# A nanobody against a DUF1653 domain-containing protein

The nanobody in this study covers a surface made of β-strands and adjoining loops on a DUF1653 domain-containing protein from Bacillota. The strands present valine, leucine, alanine and methionine side chains, along with backbone groups available for hydrogen bonding. Histidines, a serine and charged residues of both signs complete the site.

Target sequence: MADMINGREIFAPGTKVQHFKREINSEGNMYLYEIVGLAHHSETDETLMVYRALYGEGKMCARPIEMFMSEVDHEKYPQIRQKYRFEAVKDY

Starting nanobody (VHH) sequence: QLQLVESGGGLVQAGGSLRLSCTASGSLIVMGWFRQGPGKEREFVAVIFLSDGSTYYVDSVKGRFTISRDNAKNTLYLQMNSLKSEDTAVYYCAAIDAADGRSQYWGKGTRVTVSS

All structures and outcomes described here are computed predictions rather than laboratory measurements. Residues are numbered sequentially along each chain, without an antibody numbering scheme. Every mutation is in the binder, and each variant is made from the running best and compared with it, beginning with the starting design.

## 1. Ile29→Val and Phe49→Val

The binder's Ile29 only grazes target Ala39, His41, Leu48 and Ala62, while its Phe49 lies across a patch formed by target Val36, Gly37, Leu38, Ala39 and Val50. With both changed to valine, the variant scores below the starting design.

Val29 rests against target Leu48, and Val49 retains only Ala39 of the patch. A hydrogen bond from binder Trp106 to target Glu57 also disappears. Valine is probably too small to replace the ring, although the paired mutations leave the cause uncertain.

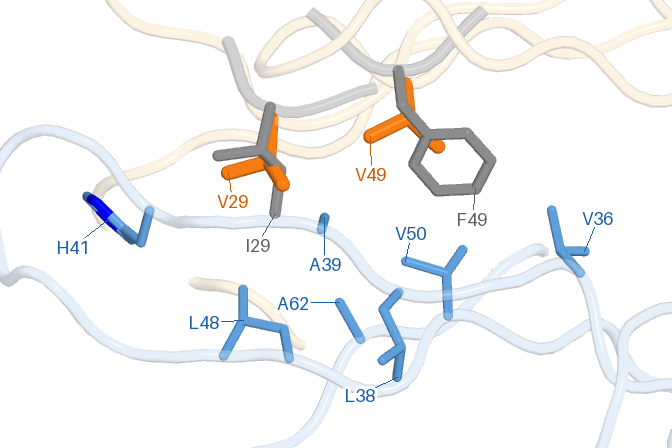
Phe49→Val and Ile29→Val, with old side chains in gray, new ones in orange and target residues, including Val36, Ala39, Leu48 and Val50, in blue. Here and below, any dashes link polar atoms that lie close in one sampled model; the description keeps to bonds found in a majority of the models.

## 2. Val47→Ile

Binder Val47 sits against target Val36 and Met60, and isoleucine lengthens it by one carbon. Predicted binding is far weaker, and valine stays.

The variant cannot be placed on the target with confidence, so its contacts are unknown. Both side chains are nonpolar and β-branched, which suggests that the difficulty is lack of room.

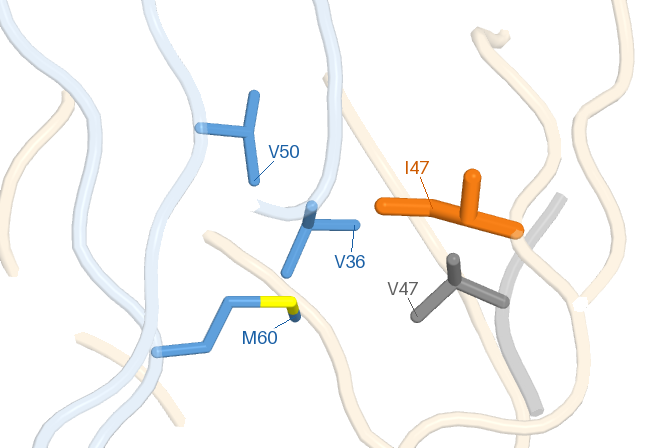
Val47→Ile beside target Val36, Val50 and Met60.

## 3. Phe49→Asn

A small polar amide replaces the binder ring that covers target Val36 through Ala39 and Val50. This variant scores below the running best and is set aside.

Asn49 hydrogen-bonds to the backbone of target Leu38 and touches Ala39, but leaves the rest of the patch. Binder Val47 also loses target Met60. The new hydrogen bond apparently does not repay the lost nonpolar packing.

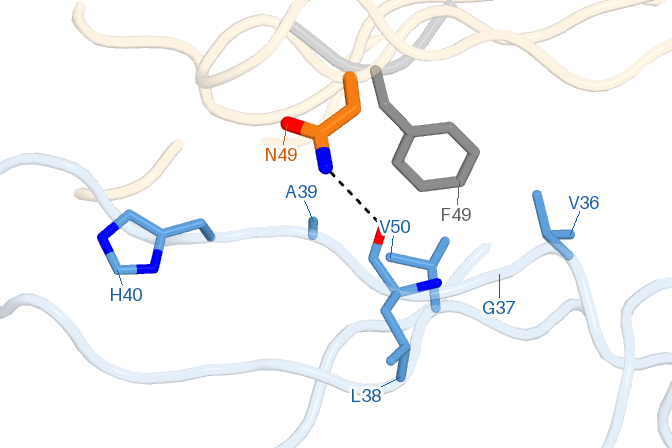
Phe49→Asn with target Val36 through His40 and Val50.

## 4. Val47→Trp

Tryptophan puts a large indole where binder Val47 meets target Val36 and Met60. The result falls far below the starting design, which remains the running best.

No reliable bound arrangement emerges. Taken with the isoleucine result, this points to a tightly fitted site where additional hydrophobic bulk is hard to accommodate.

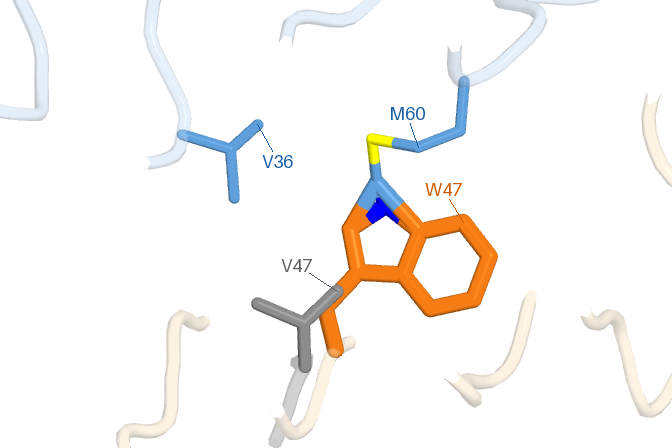
Val47→Trp next to target Val36 and Met60.

## 5. Gly101→Val

Gly101, in the binder's third complementarity-determining loop (CDR3), has only a faint contact with target Arg63. With valine here, predicted binding is stronger, and the variant becomes the running best.

Val101 packs against target Leu48, and its backbone hydrogen-bonds to that of target Ala62. Binder Tyr56 adds packing with target Gly14 and Glu34. Some contacts are lost, including the salt bridge from binder Arg102 to target Glu46, and that arginine now lies near the like-charged target Arg63. Valine probably outweighs these costs by burying nonpolar surface and restraining a backbone that glycine leaves flexible.

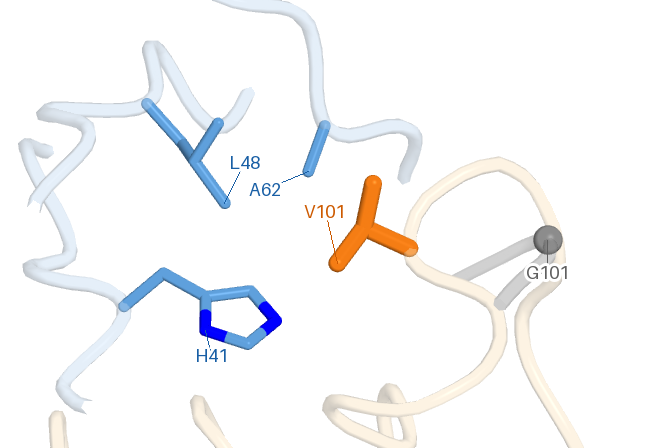
Gly101→Val with target His41, Leu48 and Ala62, the old binder overlaid on the new pose.

## 6. Phe49→Glu and Ala98→Ser

Binder Phe49, on the target patch around Val36 and Val50, becomes an acid. Binder Ala98, which touches target His41 and hydrogen-bonds to it through the backbone, gains a hydroxyl. Together they make predicted binding much weaker, and neither is kept.

Ser98 preserves the contacts of alanine, whereas Glu49 merely brushes target Leu38 and Ala39. The contacts implicate glutamate, though this variant alone cannot separate the mutations.

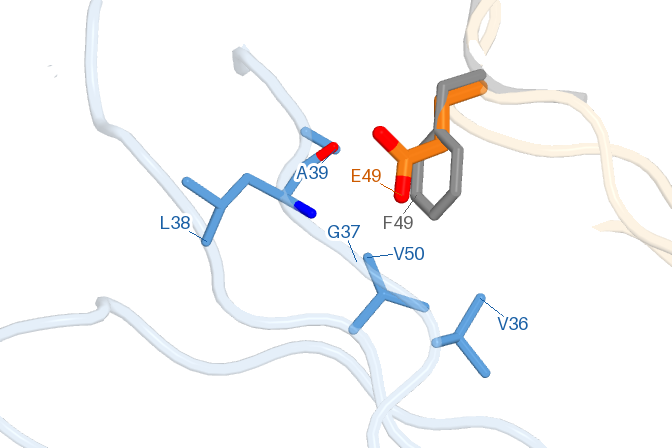
Phe49→Glu with target Val36 through Ala39 and Val50.

## 7. Phe49→Glu

Here glutamate is the only change, replacing the binder ring that spans target Val36 through Ala39 and Val50. The variant scores far below the running best.

Glu49 touches target Ala39 and hydrogen-bonds to the backbone of His40, while binder Ile29 loses its packing on Ala39. This mutation thus suffices for a large loss without Ser98. A likely reason is that it both uncovers the patch and brings a strongly hydrated carboxylate to a nonpolar surface.

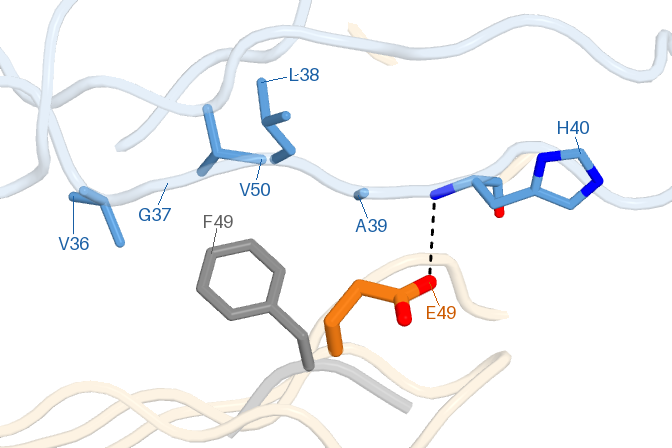
Phe49→Glu near target Val36 through His40 and Val50.

## 8. Phe49→Leu and Arg102→Lys

Leucine takes the place of binder Phe49 on the nonpolar patch, and lysine replaces binder Arg102, which lies against target Arg63. Predicted binding is weaker, so the running best is unchanged.

Lys102 still touches target Arg63, but Leu49 reaches only Gly37 and Val50 of the patch. Elsewhere, binder Val30 and Ser51 gain contacts, while binder Tyr56 loses its hydrogen bond to target Glu34. Neither mutation is isolated, but leucine seems an incomplete substitute for a broad, flat ring.

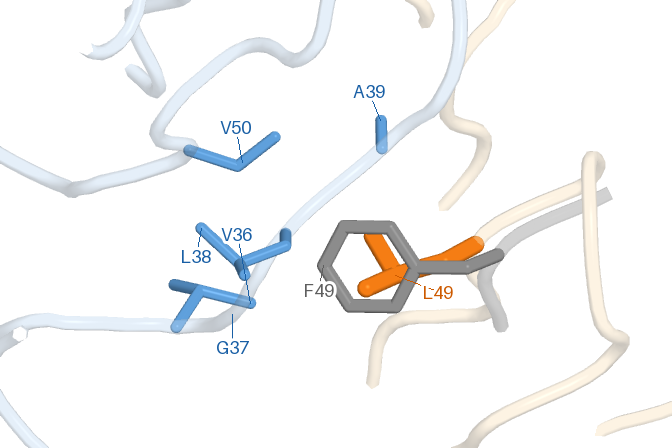
Phe49→Leu alongside target Val36 through Ala39 and Val50.

## 9. Leu50→Val and Asp100→Asn

Neither Leu50 nor Asp100 of the binder has a lasting contact with the target. Shortening the first and neutralizing the second gives a variant that scores above the running best, and both mutations are carried forward with Val101.

The new residues make no consistent target contact either, and the only addition is packing between binder Arg102 and target Cys61. The contacts do not readily explain the gain. An effect on loop shape or overall charge is possible, and neither mutation can be credited alone.

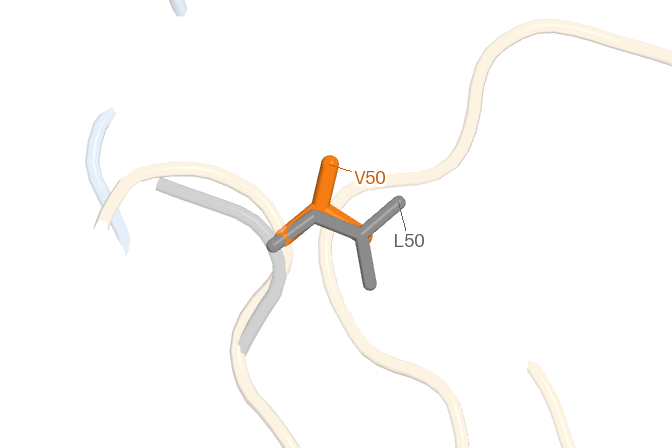
Leu50→Val in the binder, with no target residue near enough to be drawn.

## 10. Ser103→Gln

Binder Ser103, in CDR3, does not engage the target steadily. Changing it to glutamine leaves predicted binding about the same, and serine is retained.

Gln103 just reaches target Lys59. Such a glancing contact between flexible polar side chains probably contributes little.

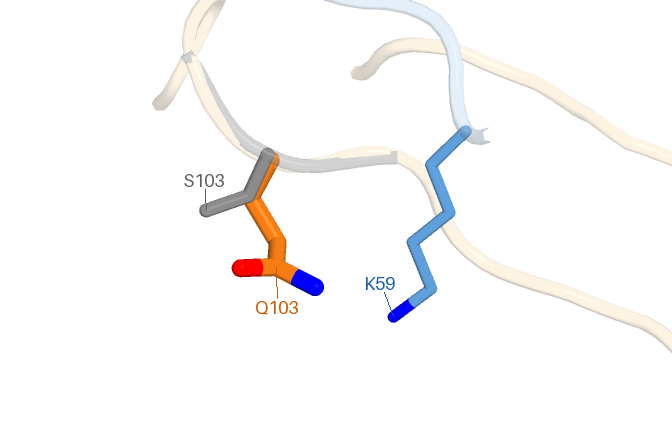
Ser103→Gln near target Lys59.

## 11. Ile29→Leu and Phe49→Asp

Binder Ile29 and Phe49 both rest on target Ala39, with the ring extending over the surrounding patch. With leucine and aspartate in their places, the variant scores far below the running best and is dropped.

The modelled complex is too uncertain for contacts to be assigned. By analogy with glutamate, the acid at position 49 is the likelier cause, although Leu29 may contribute.

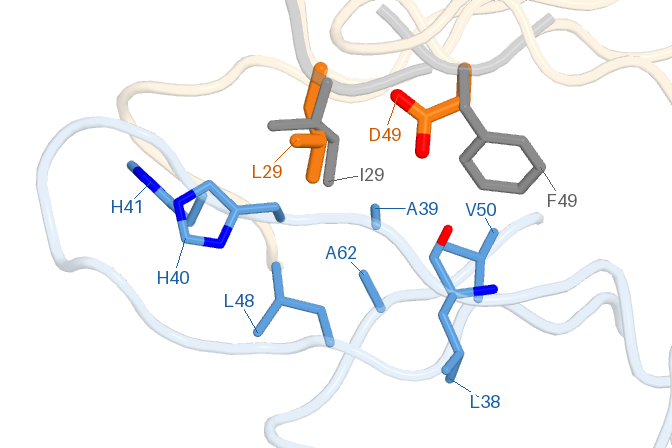
Phe49→Asp and Ile29→Leu with target Leu38 through His41, Leu48, Val50 and Ala62.

## 12. Phe49→Tyr

Tyrosine adds a hydroxyl to the binder ring lying on target Val36 through Ala39 and Val50. Predicted binding is far weaker, and phenylalanine stays.

Tyr49 hydrogen-bonds to the backbone of target Val36 and Gly37 and still covers Gly37 through Ala39, but no longer packs against either valine. Binder Ile29 and Ala98 also lose their packing on target Ala39 and His41, respectively. Accommodating the hydroxyl probably displaces the ring and disturbs its neighbors, so an aromatic side chain alone appears insufficient.

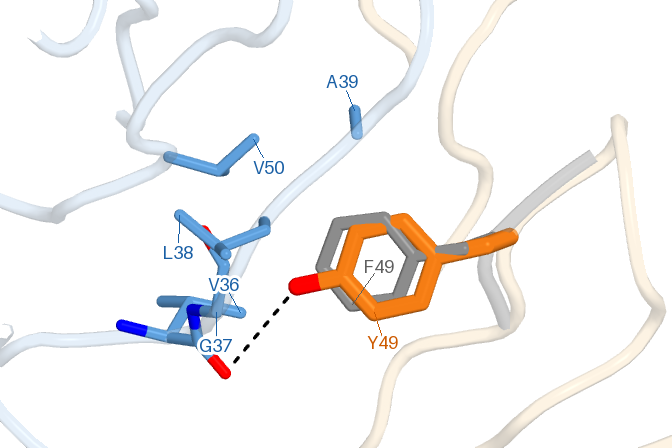
Phe49→Tyr with target Val36 through Ala39 and Val50.

## 13. Tyr56→Leu and Ala94→Val

Binder Tyr56 lies on target Pro13, Gly14 and Val36 and hydrogen-bonds to Glu34, while binder Ala94 scarcely reaches target Met60. Substituting leucine and valine puts the variant far below the running best, and neither is kept.

Leu56 holds target Pro13 and Val36 but gives up Gly14 and the hydrogen bond. Val94 packs against target Met60, yet binder Val101 loses both its packing and its backbone bond with target Ala62. The loss may reflect removal of the tyrosine, a shift of CDR3 caused by bulk at its base, or both.

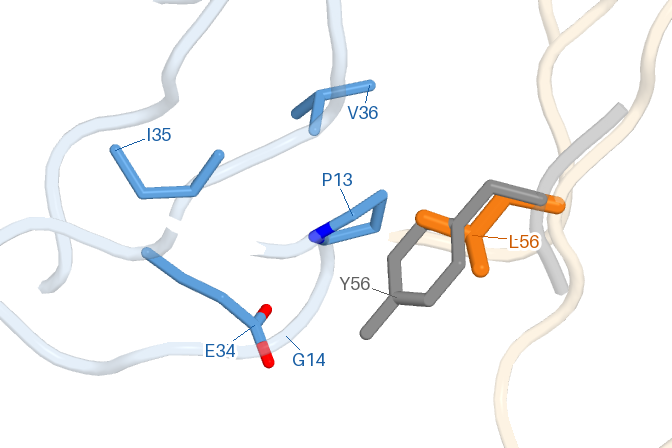
Tyr56→Leu with target Pro13, Gly14 and Glu34 through Val36.

## 14. Ala98→Asp

Aspartate introduces a short acidic side chain at binder Ala98, which holds target His41 through packing and a backbone hydrogen bond. The variant scores about level with the running best and is not adopted.

Asp98 makes the same contacts as alanine. Its carboxylate finds no new partner, which may be why little changes.

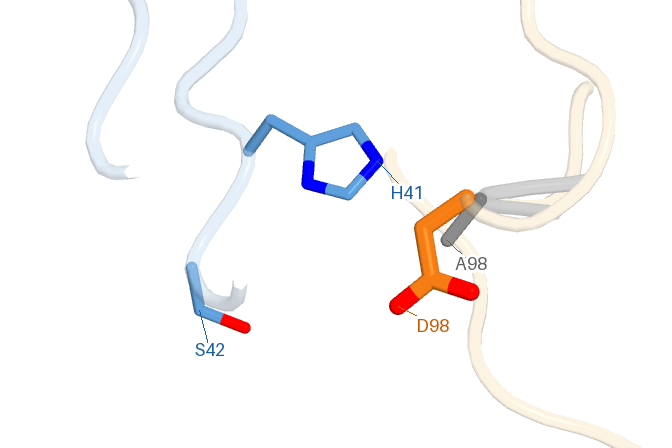
Ala98→Asp beside target His41 and Ser42.

## 15. Ala98→Ser and Arg102→Glu

Binder Ala98, against target His41, becomes serine. The charge is reversed at binder Arg102, which touches target Cys61 and sits close to Arg63. Predicted binding is essentially unchanged, and the running best stands.

Ser98 reproduces the contacts of alanine, while Glu102 only skims target Cys61 and Ala62 and forms no salt bridge with Arg63. Relief of repulsion may be offset by lost packing, or position 102 may simply matter little.

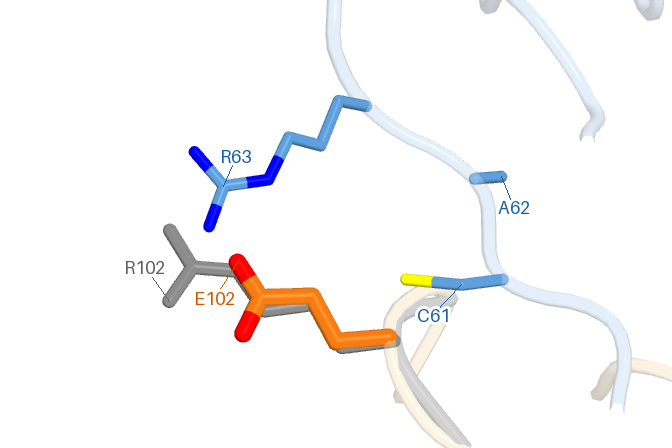
Arg102→Glu with target Cys61, Ala62 and Arg63.

## 16. Ala98→Glu

Glutamate places a longer acidic side chain where binder Ala98 meets target His41. Predicted binding is stronger, making this variant the running best.

Glu98 keeps the interactions with target His41 and extends to Ser42, packing against it and hydrogen-bonding to both its backbone and its side chain. Aspartate carries the same charge without this benefit, so the likely advantage is reach: an extra methylene brings the carboxylate to the target loop.

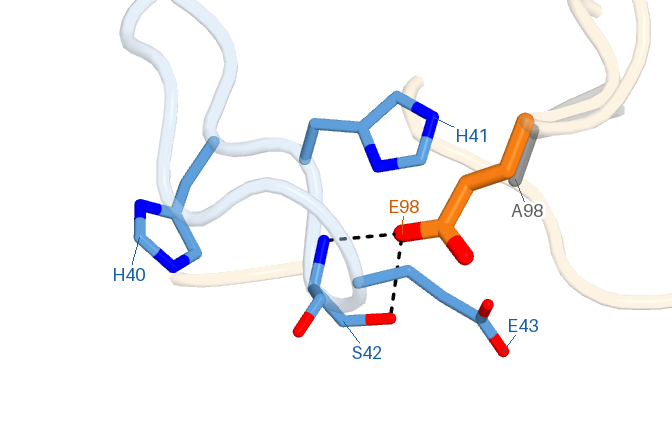
Ala98→Glu with target His40, His41, Ser42 and Glu43.

## 17. Glu98→Met and Gln104→Trp

Methionine replaces binder Glu98, the partner of target His41 and Ser42. Tryptophan replaces binder Gln104, which lies along target Lys59 and Met60 and hydrogen-bonds to the Met60 backbone. The variant scores far below the running best, and both mutations are discarded.

Met98 retains target His41 and touches Glu43, but loses Ser42. Trp104 keeps its interactions with target Met60 but leaves Lys59. Binder Val47 and Ile96 both lose target Met60, and Val47 also loses Val36. The missing hydrogen bonds and crowding by the indole are both plausible causes, and their shares cannot be separated.

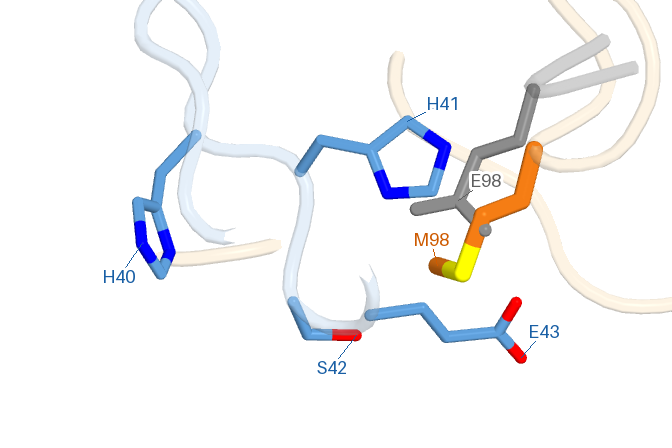
Glu98→Met near target His40, His41, Ser42 and Glu43.

## The best design and what the target favors

The overall best is variant 16, which carries Leu50→Val, Ala98→Glu, Asp100→Asn and Gly101→Val. It scores far above the starting design, and its interface is predicted with confidence.

Final sequence: QLQLVESGGGLVQAGGSLRLSCTASGSLIVMGWFRQGPGKEREFVAVIFVSDGSTYYVDSVKGRFTISRDNAKNTLYLQMNSLKSEDTAVYYCAAIDEANVRSQYWGKGTRVTVSS

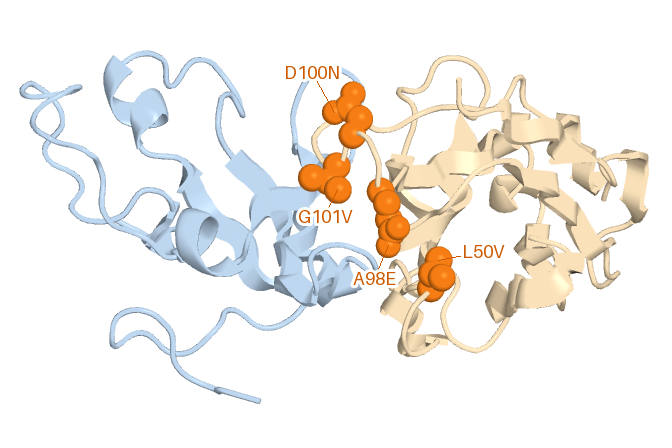
The whole final complex, with the target in pale blue, the binder in pale orange and side chains that differ from the start as orange spheres.

The predictions favor a closely fitted nonpolar center. At binder position 49, phenylalanine covers target Val36 through Ala39 and Val50 more fully than any replacement tried. At binder position 47, valine suits the space beside target Val36 and Met60, and binder Phe34, Ile96 and Gln104 also gather around that methionine.

Around this center, they favor residues that combine packing with hydrogen bonds. Binder Val101 rests on target Leu48 and pairs with the backbone of Ala62, and binder Glu98 is long enough to bond to target Ser42. Binder Tyr56 and Gln104 seem worth retaining, as do binder Val50 and Asn100, though the evidence for each comes from paired mutations. Binder positions 102 and 103 appear more tolerant.

The predictions argue against enlarging Val47, against smaller, polar or acidic replacements for Phe49, including the closely related tyrosine, and, less certainly, against added bulk around target Met60. On this surface, a new hydrogen bond appears to help when the central packing is preserved.